# A nanobody against the C-terminal surface of a TetR regulator

The surface this nanobody covers lies at the C-terminal end of a TetR-family transcriptional regulator from Actinomycetes. It is mostly helical, mixing nonpolar side chains with small polar ones, and ends in a charged tail. All structures here are predicted, and every binding outcome is computed from them rather than measured.

Target sequence: MTDDLTARARLRDATIALIAGGDKPTARSVASKAGVSIGLIRHHFGTMDGLLLACDEHIATLIRDAKNDAIRGPLPNVLETLREAGQDNILSYLAHRLTESTPGIDALVDQLAADAASYIQRAIDADLMNPVPNVPVAARMLTIYSLGSLVLAPHLKRLLNIDITADNLTAEPGVTDYVQVQLSLFSSLFTPTLLEQMSAQLEGKEE

Starting nanobody: QVQLQESGGGLVQAGGSLRLSCAASGNPLSLLLMGWYRQAPGKEREFVAAIIYDGKTYYADSVKGRFTISRDNAKNTVYLQMNSLKPEDTAVYYCASLFRSYWGQGTQVTVSS

Predicted complex (target, then binder):
Amino acid sequence: MTDDLTARARLRDATIALIAGGDKPTARSVASKAGVSIGLIRHHFGTMDGLLLACDEHIATLIRDAKNDAIRGPLPNVLETLREAGQDNILSYLAHRLTESTPGIDALVDQLAADAASYIQRAIDADLMNPVPNVPVAARMLTIYSLGSLVLAPHLKRLLNIDITADNLTAEPGVTDYVQVQLSLFSSLFTPTLLEQMSAQLEGKEE
Amino acid sequence: QVQLQESGGGLVQAGGSLRLSCAASGNPLSLLLMGWYRQAPGKEREFVAAIIYDGKTYYADSVKGRFTISRDNAKNTVYLQMNSLKPEDTAVYYCASLFRSYWGQGTQVTVSS
Repeated sequence: MTDDLTARARLRDATIALIAGGDKPTARSVASKAGVSIGLIRHHFGTMDGLLLACDEHIATLIRDAKNDAIRGPLPNVLETLREAGQDNILSYLAHRLTESTPGIDALVDQLAADAASYIQRAIDADLMNPVPNVPVAARMLTIYSLGSLVLAPHLKRLLNIDITADNLTAEPGVTDYVQVQLSLFSSLFTPTLLEQMSAQLEGKEE
Repeated sequence: QVQLQESGGGLVQAGGSLRLSCAASGNPLSLLLMGWYRQAPGKEREFVAAIIYDGKTYYADSVKGRFTISRDNAKNTVYLQMNSLKPEDTAVYYCASLFRSYWGQGTQVTVSS
């Protein structure tokens, strides 16, 4: 019983690691990496597709459980939300899975877009962000652009010298140029109220 | 890391002018968005002005038209030109880096009536 539950988790975690590393998981490679018999995949998940669905749902659950409603800047940071979910390789895993339409992936993307819309509306209502047309559409576009950067991560590395999947984006060599352009593109959304709230954050970090 | 050093404060009569300077050094990422804040005795610190590396500026309504923020990127220095000063502008003025949450020691501005 305990070994059975541990084997299930080892198969799931091995699959996530293989996908995050860019490998196509097979029953053999997953069982080998998990250190369990190949027959346990059928036992726990039925099929390799069942295992992949379970991985997607596990990641979606981690992100949902880590949800934070705090407003920390003029726009939601979709990728940082994913990074904060606490699972190693979440961004690299999703970089490979976002090209699929599965119940877990679809639910995750829908939730991220809804969360982004809620964030934007709350920021506008609190005068922390200037209004934009059609908040739901703006949130969906922002979400798609942010998630699209994960799918295209190798090209961001080549063109901008940024590993967008890195744990600490601020340490990336290309980050200053990237942030400078992002500021220019979105600076019209800043309000005096947001800048005053950033002052309060500075007081808390003077230490 | 980022180091911020304000200068240029002092005593001035109402209607007068002062120019504050903030010499900044450190990680270029932290210097992309710089600002001035002020705190009067017994009051909360409030936003005065901010400037992005590309020169775009933001002002609190209370100073708009009287204060001008500027920057010299070659010297990593941010300026606050304060004209038409009022006694209500009396405060300690702080320079800040808004991305990495650094700020300076402050410089006193006192406007006498």

Residues are numbered sequentially along each chain, not by an antibody scheme. Each design makes one nanobody mutation in the best design so far and is compared with it.

## 1. Leucine 29 to tyrosine

Mutating leucine 29 to tyrosine makes predicted binding much weaker. In CDR1, the leucine rests against the target's Thr170 and Val179, whereas the tyrosine variant cannot be placed reliably on the target. A rigid, hydroxyl-tipped ring may fit poorly at this spot. Leucine stays.

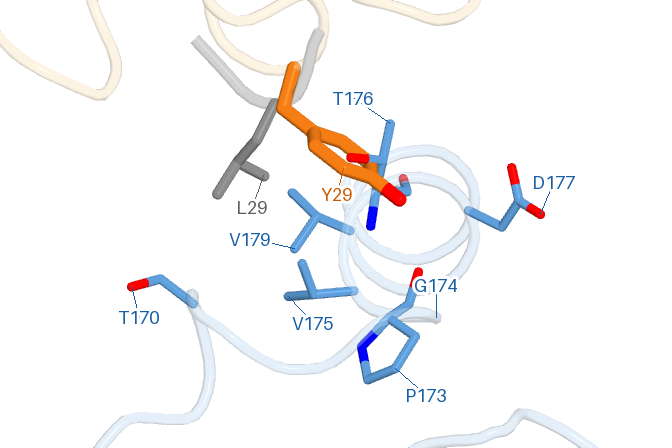
Leucine 29 (gray) to tyrosine (orange), overlaid on the earlier pose, with target residues including Thr170, Thr176 and Val179 in blue. The close-ups each come from a single predicted structure, whose polar contacts are dashed; some don't hold up in repeat predictions, and the text doesn't count them.

## 2. Alanine 50 to proline

Changing alanine 50 to proline is strongly disfavored by the calculation. This CDR2 alanine only grazes the target's Leu195, and with proline no dependable complex emerges. Proline restricts the backbone and removes its amide hydrogen, so it may distort the strand supporting CDR2. Alanine is kept.

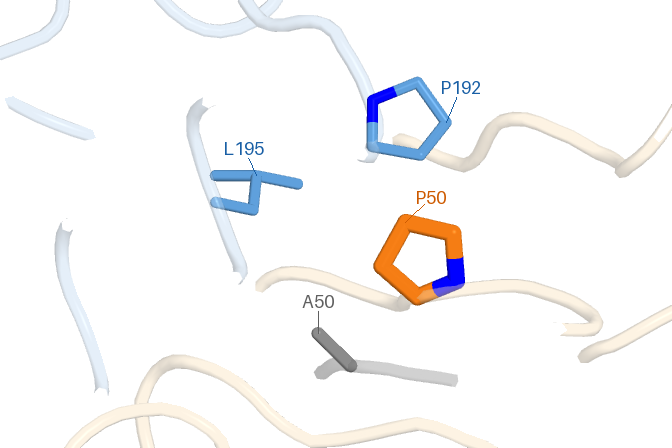
Alanine 50 to proline, beside target Pro192 and Leu195.

## 3. Phenylalanine 99 to isoleucine

With phenylalanine 99 mutated to isoleucine, predicted binding is much stronger, and this becomes the best design so far. The CDR3 phenylalanine lies against the target's Val179 and Leu183, which isoleucine only brushes. The nanobody's Tyr37 also stops packing against target Leu195, and its Tyr58 against target Ser187. These losses do not explain the gain, though a smaller nonpolar side chain might let the loop settle more easily.

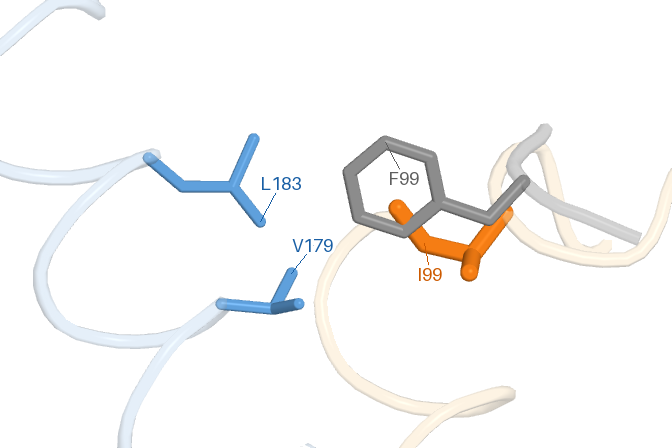
Phenylalanine 99 to isoleucine, with target Val179 and Leu183.

## 4. Serine 101 to glycine

Serine 101 to glycine is favored by the calculation and is carried forward. By now this CDR3 serine only skims the target's Gln201, Leu202 and Gly204, and glycine retains just a light touch on Leu202. Elsewhere, nanobody Leu32 gains contact with target Leu183, while nanobody Leu98 leaves target Met198. The benefit plausibly comes from the backbone freedom that glycine gives the loop.

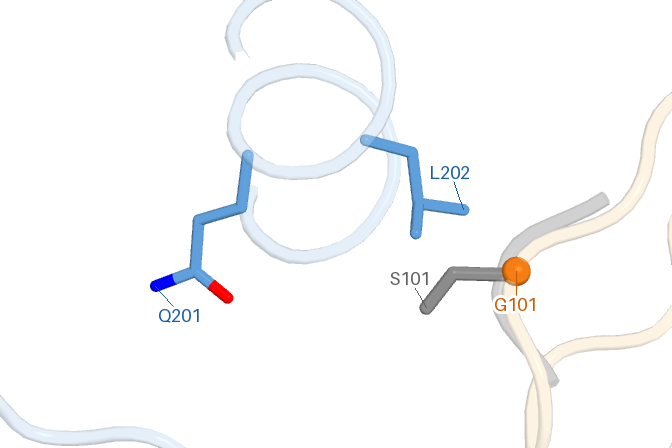
Serine 101 to glycine, near target Gln201 and Leu202.

## 5. Asparagine 27 to isoleucine

Predicted binding falls sharply when asparagine 27 becomes isoleucine. The CDR1 asparagine hardly meets the target's Thr176, yet the variant has no well-defined binding position. So light a contact cannot account for the drop; perhaps asparagine helps shape the loop. It remains in place.

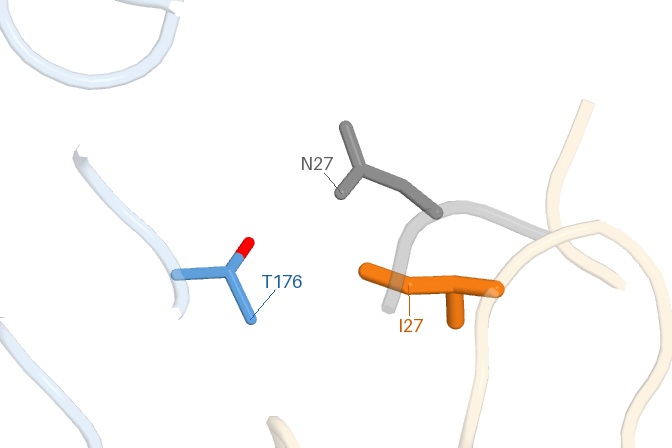
Asparagine 27 to isoleucine, superimposed on the earlier pose near target Thr176.

## 6. Leucine 33 to phenylalanine

The calculation heavily disfavors leucine 33 to phenylalanine, so leucine is retained. This CDR1 residue sits just within reach of the target's Leu183 and Phe190. A ring might seem a natural way to close the gap, but the variant's placement is uncertain, suggesting that there is little room for one.

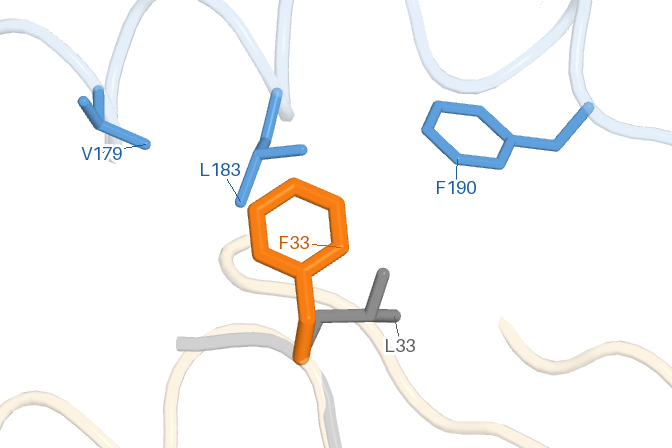
Leucine 33 to phenylalanine, overlaid on the earlier pose with target Val179, Leu183 and Phe190.

## 7. Leucine 33 to tryptophan

Mutating leucine 33 to tryptophan gives far weaker predicted binding and is set aside. Leucine's light contacts with target Leu183 and Phe190 again give way to an unreliable complex. Both aromatic residues suit these neighbors in polarity, so their bulk and rigid shape are the likelier problem.

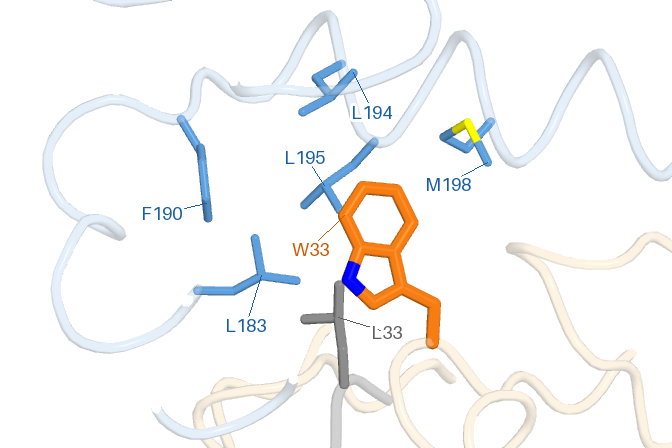
Leucine 33 to tryptophan, among target Leu183, Phe190, Leu194, Leu195 and Met198.

## 8. Tyrosine 58 to phenylalanine

Tyrosine 58 to phenylalanine leaves predicted binding about the same. The CDR2 tyrosine hydrogen-bonds to the backbone of target Ser187 and lies against Phe190 and Leu195. Phenylalanine gives up the bond but packs against all of these residues. The nanobody also loses Leu29's backbone hydrogen bond to target Thr176 and Ile52's contact with target Ser187. The ring appears to matter more than its hydroxyl. Tyrosine stays for the next design.

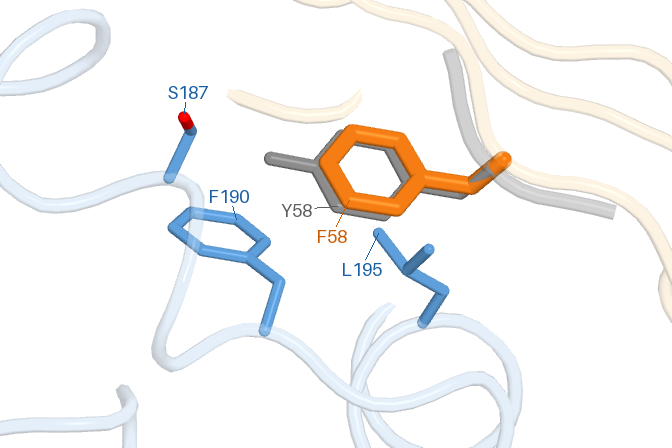
Tyrosine 58 to phenylalanine, against target Ser187, Phe190 and Leu195.

## 9. Tyrosine 58 to glycine

With tyrosine 58 mutated to glycine, predicted binding is far weaker, and the mutation is dropped. Glycine has no side chain to bond to target Ser187 or cover Phe190 and Leu195, and no trustworthy arrangement is found. The contrast with phenylalanine suggests that this patch needs a broad nonpolar face.

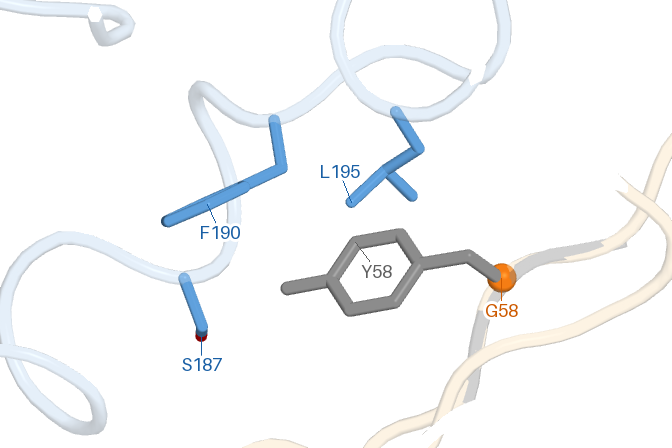
Tyrosine 58 to glycine, laid over the earlier pose with target Ser187, Phe190 and Leu195.

## 10. Leucine 29 to glutamate

Leucine 29 to glutamate is strongly disfavored, and leucine stays. Glutamate keeps the backbone hydrogen bond to target Thr176 and leans on that residue, but abandons leucine's contacts with Thr170 and Val179. New contacts from nanobody Tyr37 to target Leu202 and from nanobody Tyr102 to target Lys205 do not compensate. A carboxylate is costly to remove from water and probably cannot replace nonpolar packing here.

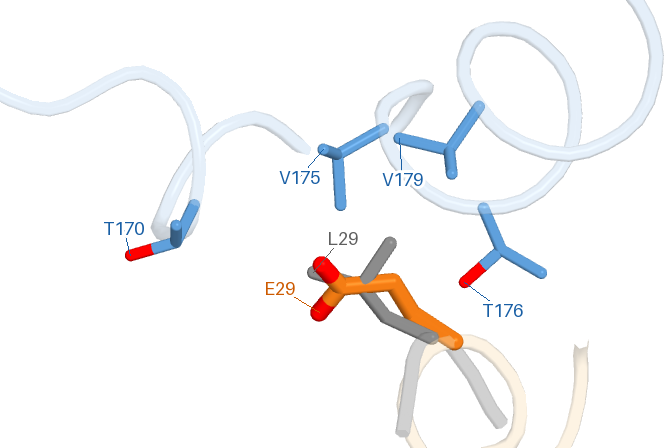
Leucine 29 to glutamate, with target Thr170, Val175, Thr176 and Val179.

## 11. Tyrosine 58 to tryptophan

Changing tyrosine 58 to tryptophan makes predicted binding stronger, giving a new best design so far. Tryptophan packs against the target's Ser187, Phe190 and Leu195, and its hydrogen bond goes to the backbone of Phe190 instead of Ser187. The indole offers both a wider face and an NH donor, which probably suits nonpolar side chains bordered by accessible backbone.

Other contacts shift too. Nanobody Asp54 switches its hydrogen bond from target Ser184 to Gln180, nanobody Arg100 bonds to target Thr170, and nanobody Ile52 leaves target Ser187.

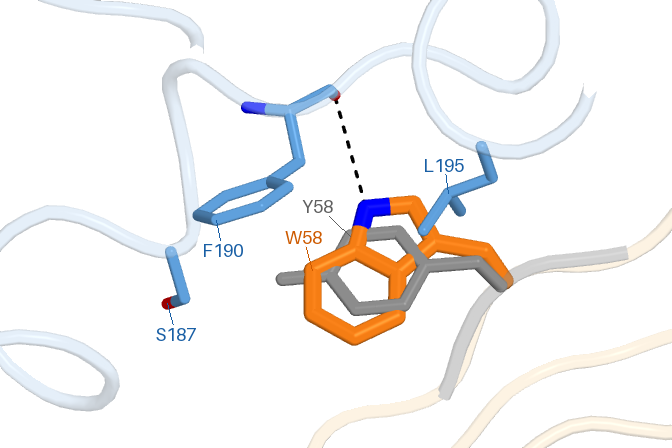
Tyrosine 58 to tryptophan, beside target Ser187, Phe190 and Leu195.

## 12. Leucine 29 to serine

Much weaker predicted binding follows from leucine 29 to serine, which is not kept. Serine touches target Thr176 but loses the backbone hydrogen bond to it, along with the packing against Thr170 and Val179. Nanobody Leu32, Ile52 and Asp54 also lose contacts with target Thr176, Leu183 and Gln180, respectively. With aromatic, charged and small polar replacements all disfavored, the site seems to need leucine's combination of size and nonpolar character.

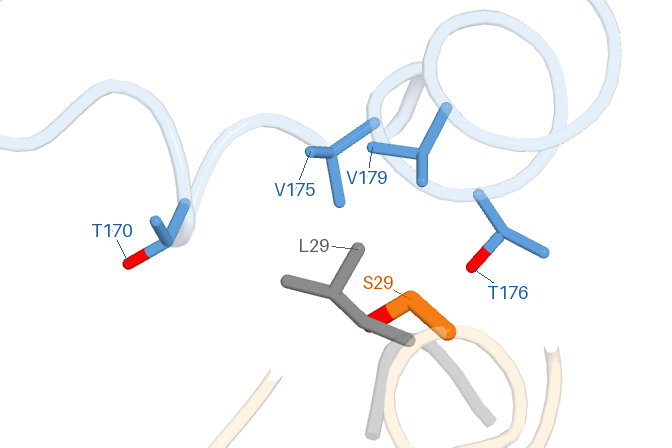
Leucine 29 to serine, near target Thr170, Val175, Thr176 and Val179.

## 13. Arginine 100 to asparagine

Arginine 100 to asparagine makes little difference to predicted binding. The CDR3 arginine hydrogen-bonds to the target's Thr170, while the shorter asparagine has no consistent target contact. The bond seems dispensable, perhaps because water can satisfy the same groups. Arginine is retained.

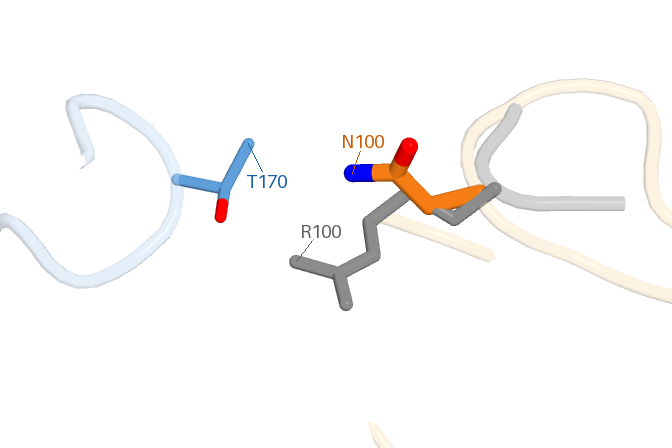
Arginine 100 to asparagine, with target Thr170.

## 14. Leucine 33 to methionine

The calculation is essentially neutral toward leucine 33 to methionine. Leucine now grazes the target's Leu183, Phe190, Leu195 and Met198. Methionine packs more closely against Leu183 and Phe190, but nanobody Ala50 loses its contact with target Leu195. A slender, flexible chain apparently fits where the rings did not, though with no net gain, so leucine remains.

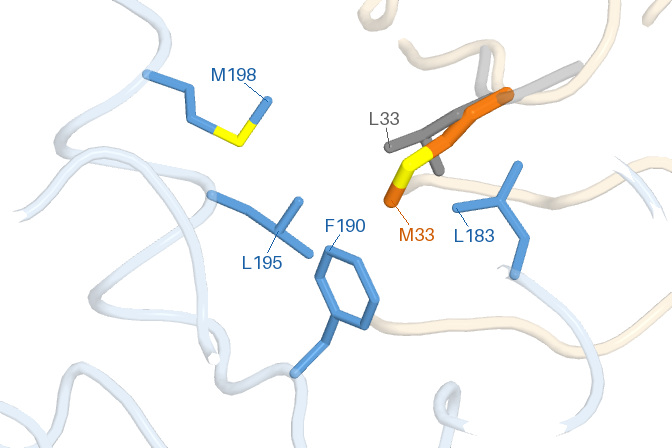
Leucine 33 to methionine, among target Leu183, Phe190, Leu195 and Met198.

## 15. Lysine 56 to threonine

Predicted binding holds roughly steady when lysine 56 becomes threonine. The CDR2 lysine rests against target Ser187, which threonine scarcely reaches. Nanobody Asp54 moves its hydrogen bond from target Gln180 back to Ser184, and nanobody Trp103 loses contact with target Gly204. Neither lysine's length nor its charge appears essential, but the mutation brings no advantage and is not adopted.

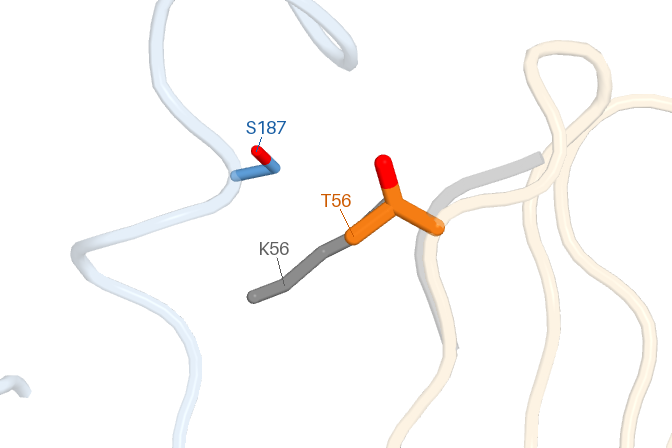
Lysine 56 to threonine, next to target Ser187.

## 16. Tyrosine 102 to phenylalanine

Mutating tyrosine 102 to phenylalanine leaves predicted binding practically unchanged, and tyrosine stays. This CDR3 residue lies against Glu206 in the target's tail, whereas phenylalanine makes no lasting contact. A tail so near the chain end may be too mobile for this contact to contribute much.

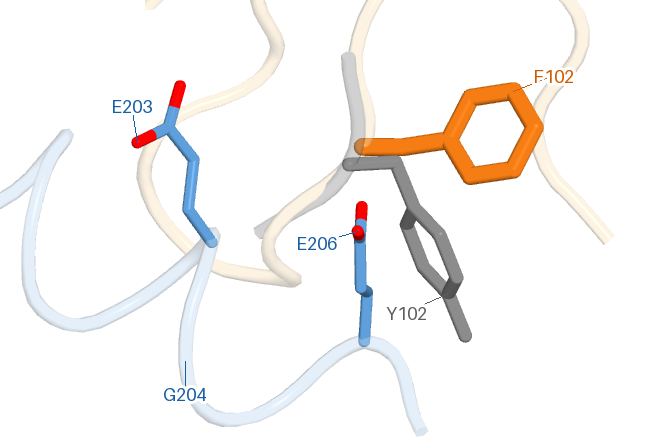
Tyrosine 102 to phenylalanine, near target Glu203, Gly204 and Glu206.

## 17. Serine 97 to asparagine

Serine 97 to asparagine is disfavored by the calculation, so serine is kept. Both residues make only glancing contact with the target's Leu202, which leaves the decline unexplained. The larger amide might crowd the base of CDR3.

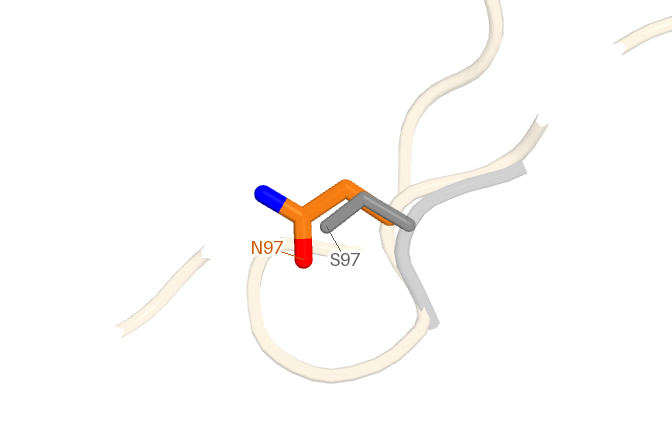
Serine 97 to asparagine, with no target residue close enough to be drawn.

## The resulting nanobody

The best design overall is design 11, which combines phenylalanine 99 to isoleucine, serine 101 to glycine and tyrosine 58 to tryptophan. Its predicted binding is much stronger than that of the starting nanobody, and its interface is modelled with confidence.

Final sequence: QVQLQESGGGLVQAGGSLRLSCAASGNPLSLLLMGWYRQAPGKEREFVAAIIYDGKTWYADSVKGRFTISRDNAKNTVYLQMNSLKPEDTAVYYCASLIRGYWGQGTQVTVSS

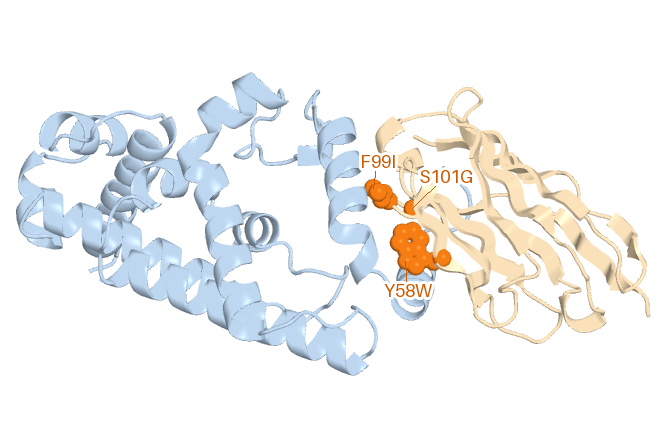
The final complex, with the target in pale blue, the nanobody in pale orange and the side chains that differ from the start as orange spheres.

## What this target wants from a binder

The predictions favor well-fitted nonpolar cover at two sites. Against the target's Thr170 and Val179, they favor leucine at nanobody position 29. Over the target's Ser187, Phe190 and Leu195, they favor an aromatic ring at position 58, with tryptophan the best of those tried.

Other contacts in the final model were not tested by mutation. Nanobody Leu32 and Ile52 meet target Val179 and Leu183, respectively, while the framework residues Tyr37, Phe47 and Trp103 cover the target from Pro192 to Gly204.

In CDR3 the calculation prefers smaller side chains: isoleucine over phenylalanine at 99, glycine over serine at 101, and serine over asparagine at 97. It accepts leucine or methionine at 33, and tolerates the substitutions tried at 56, 100 and 102.

The predictions argue against aromatic rings at 33, tyrosine, glutamate or serine at 29, glycine at 58, proline at 50 and isoleucine at 27. Several of these replace residues that scarcely reach the target, so a light contact is no guarantee that a position is free to change.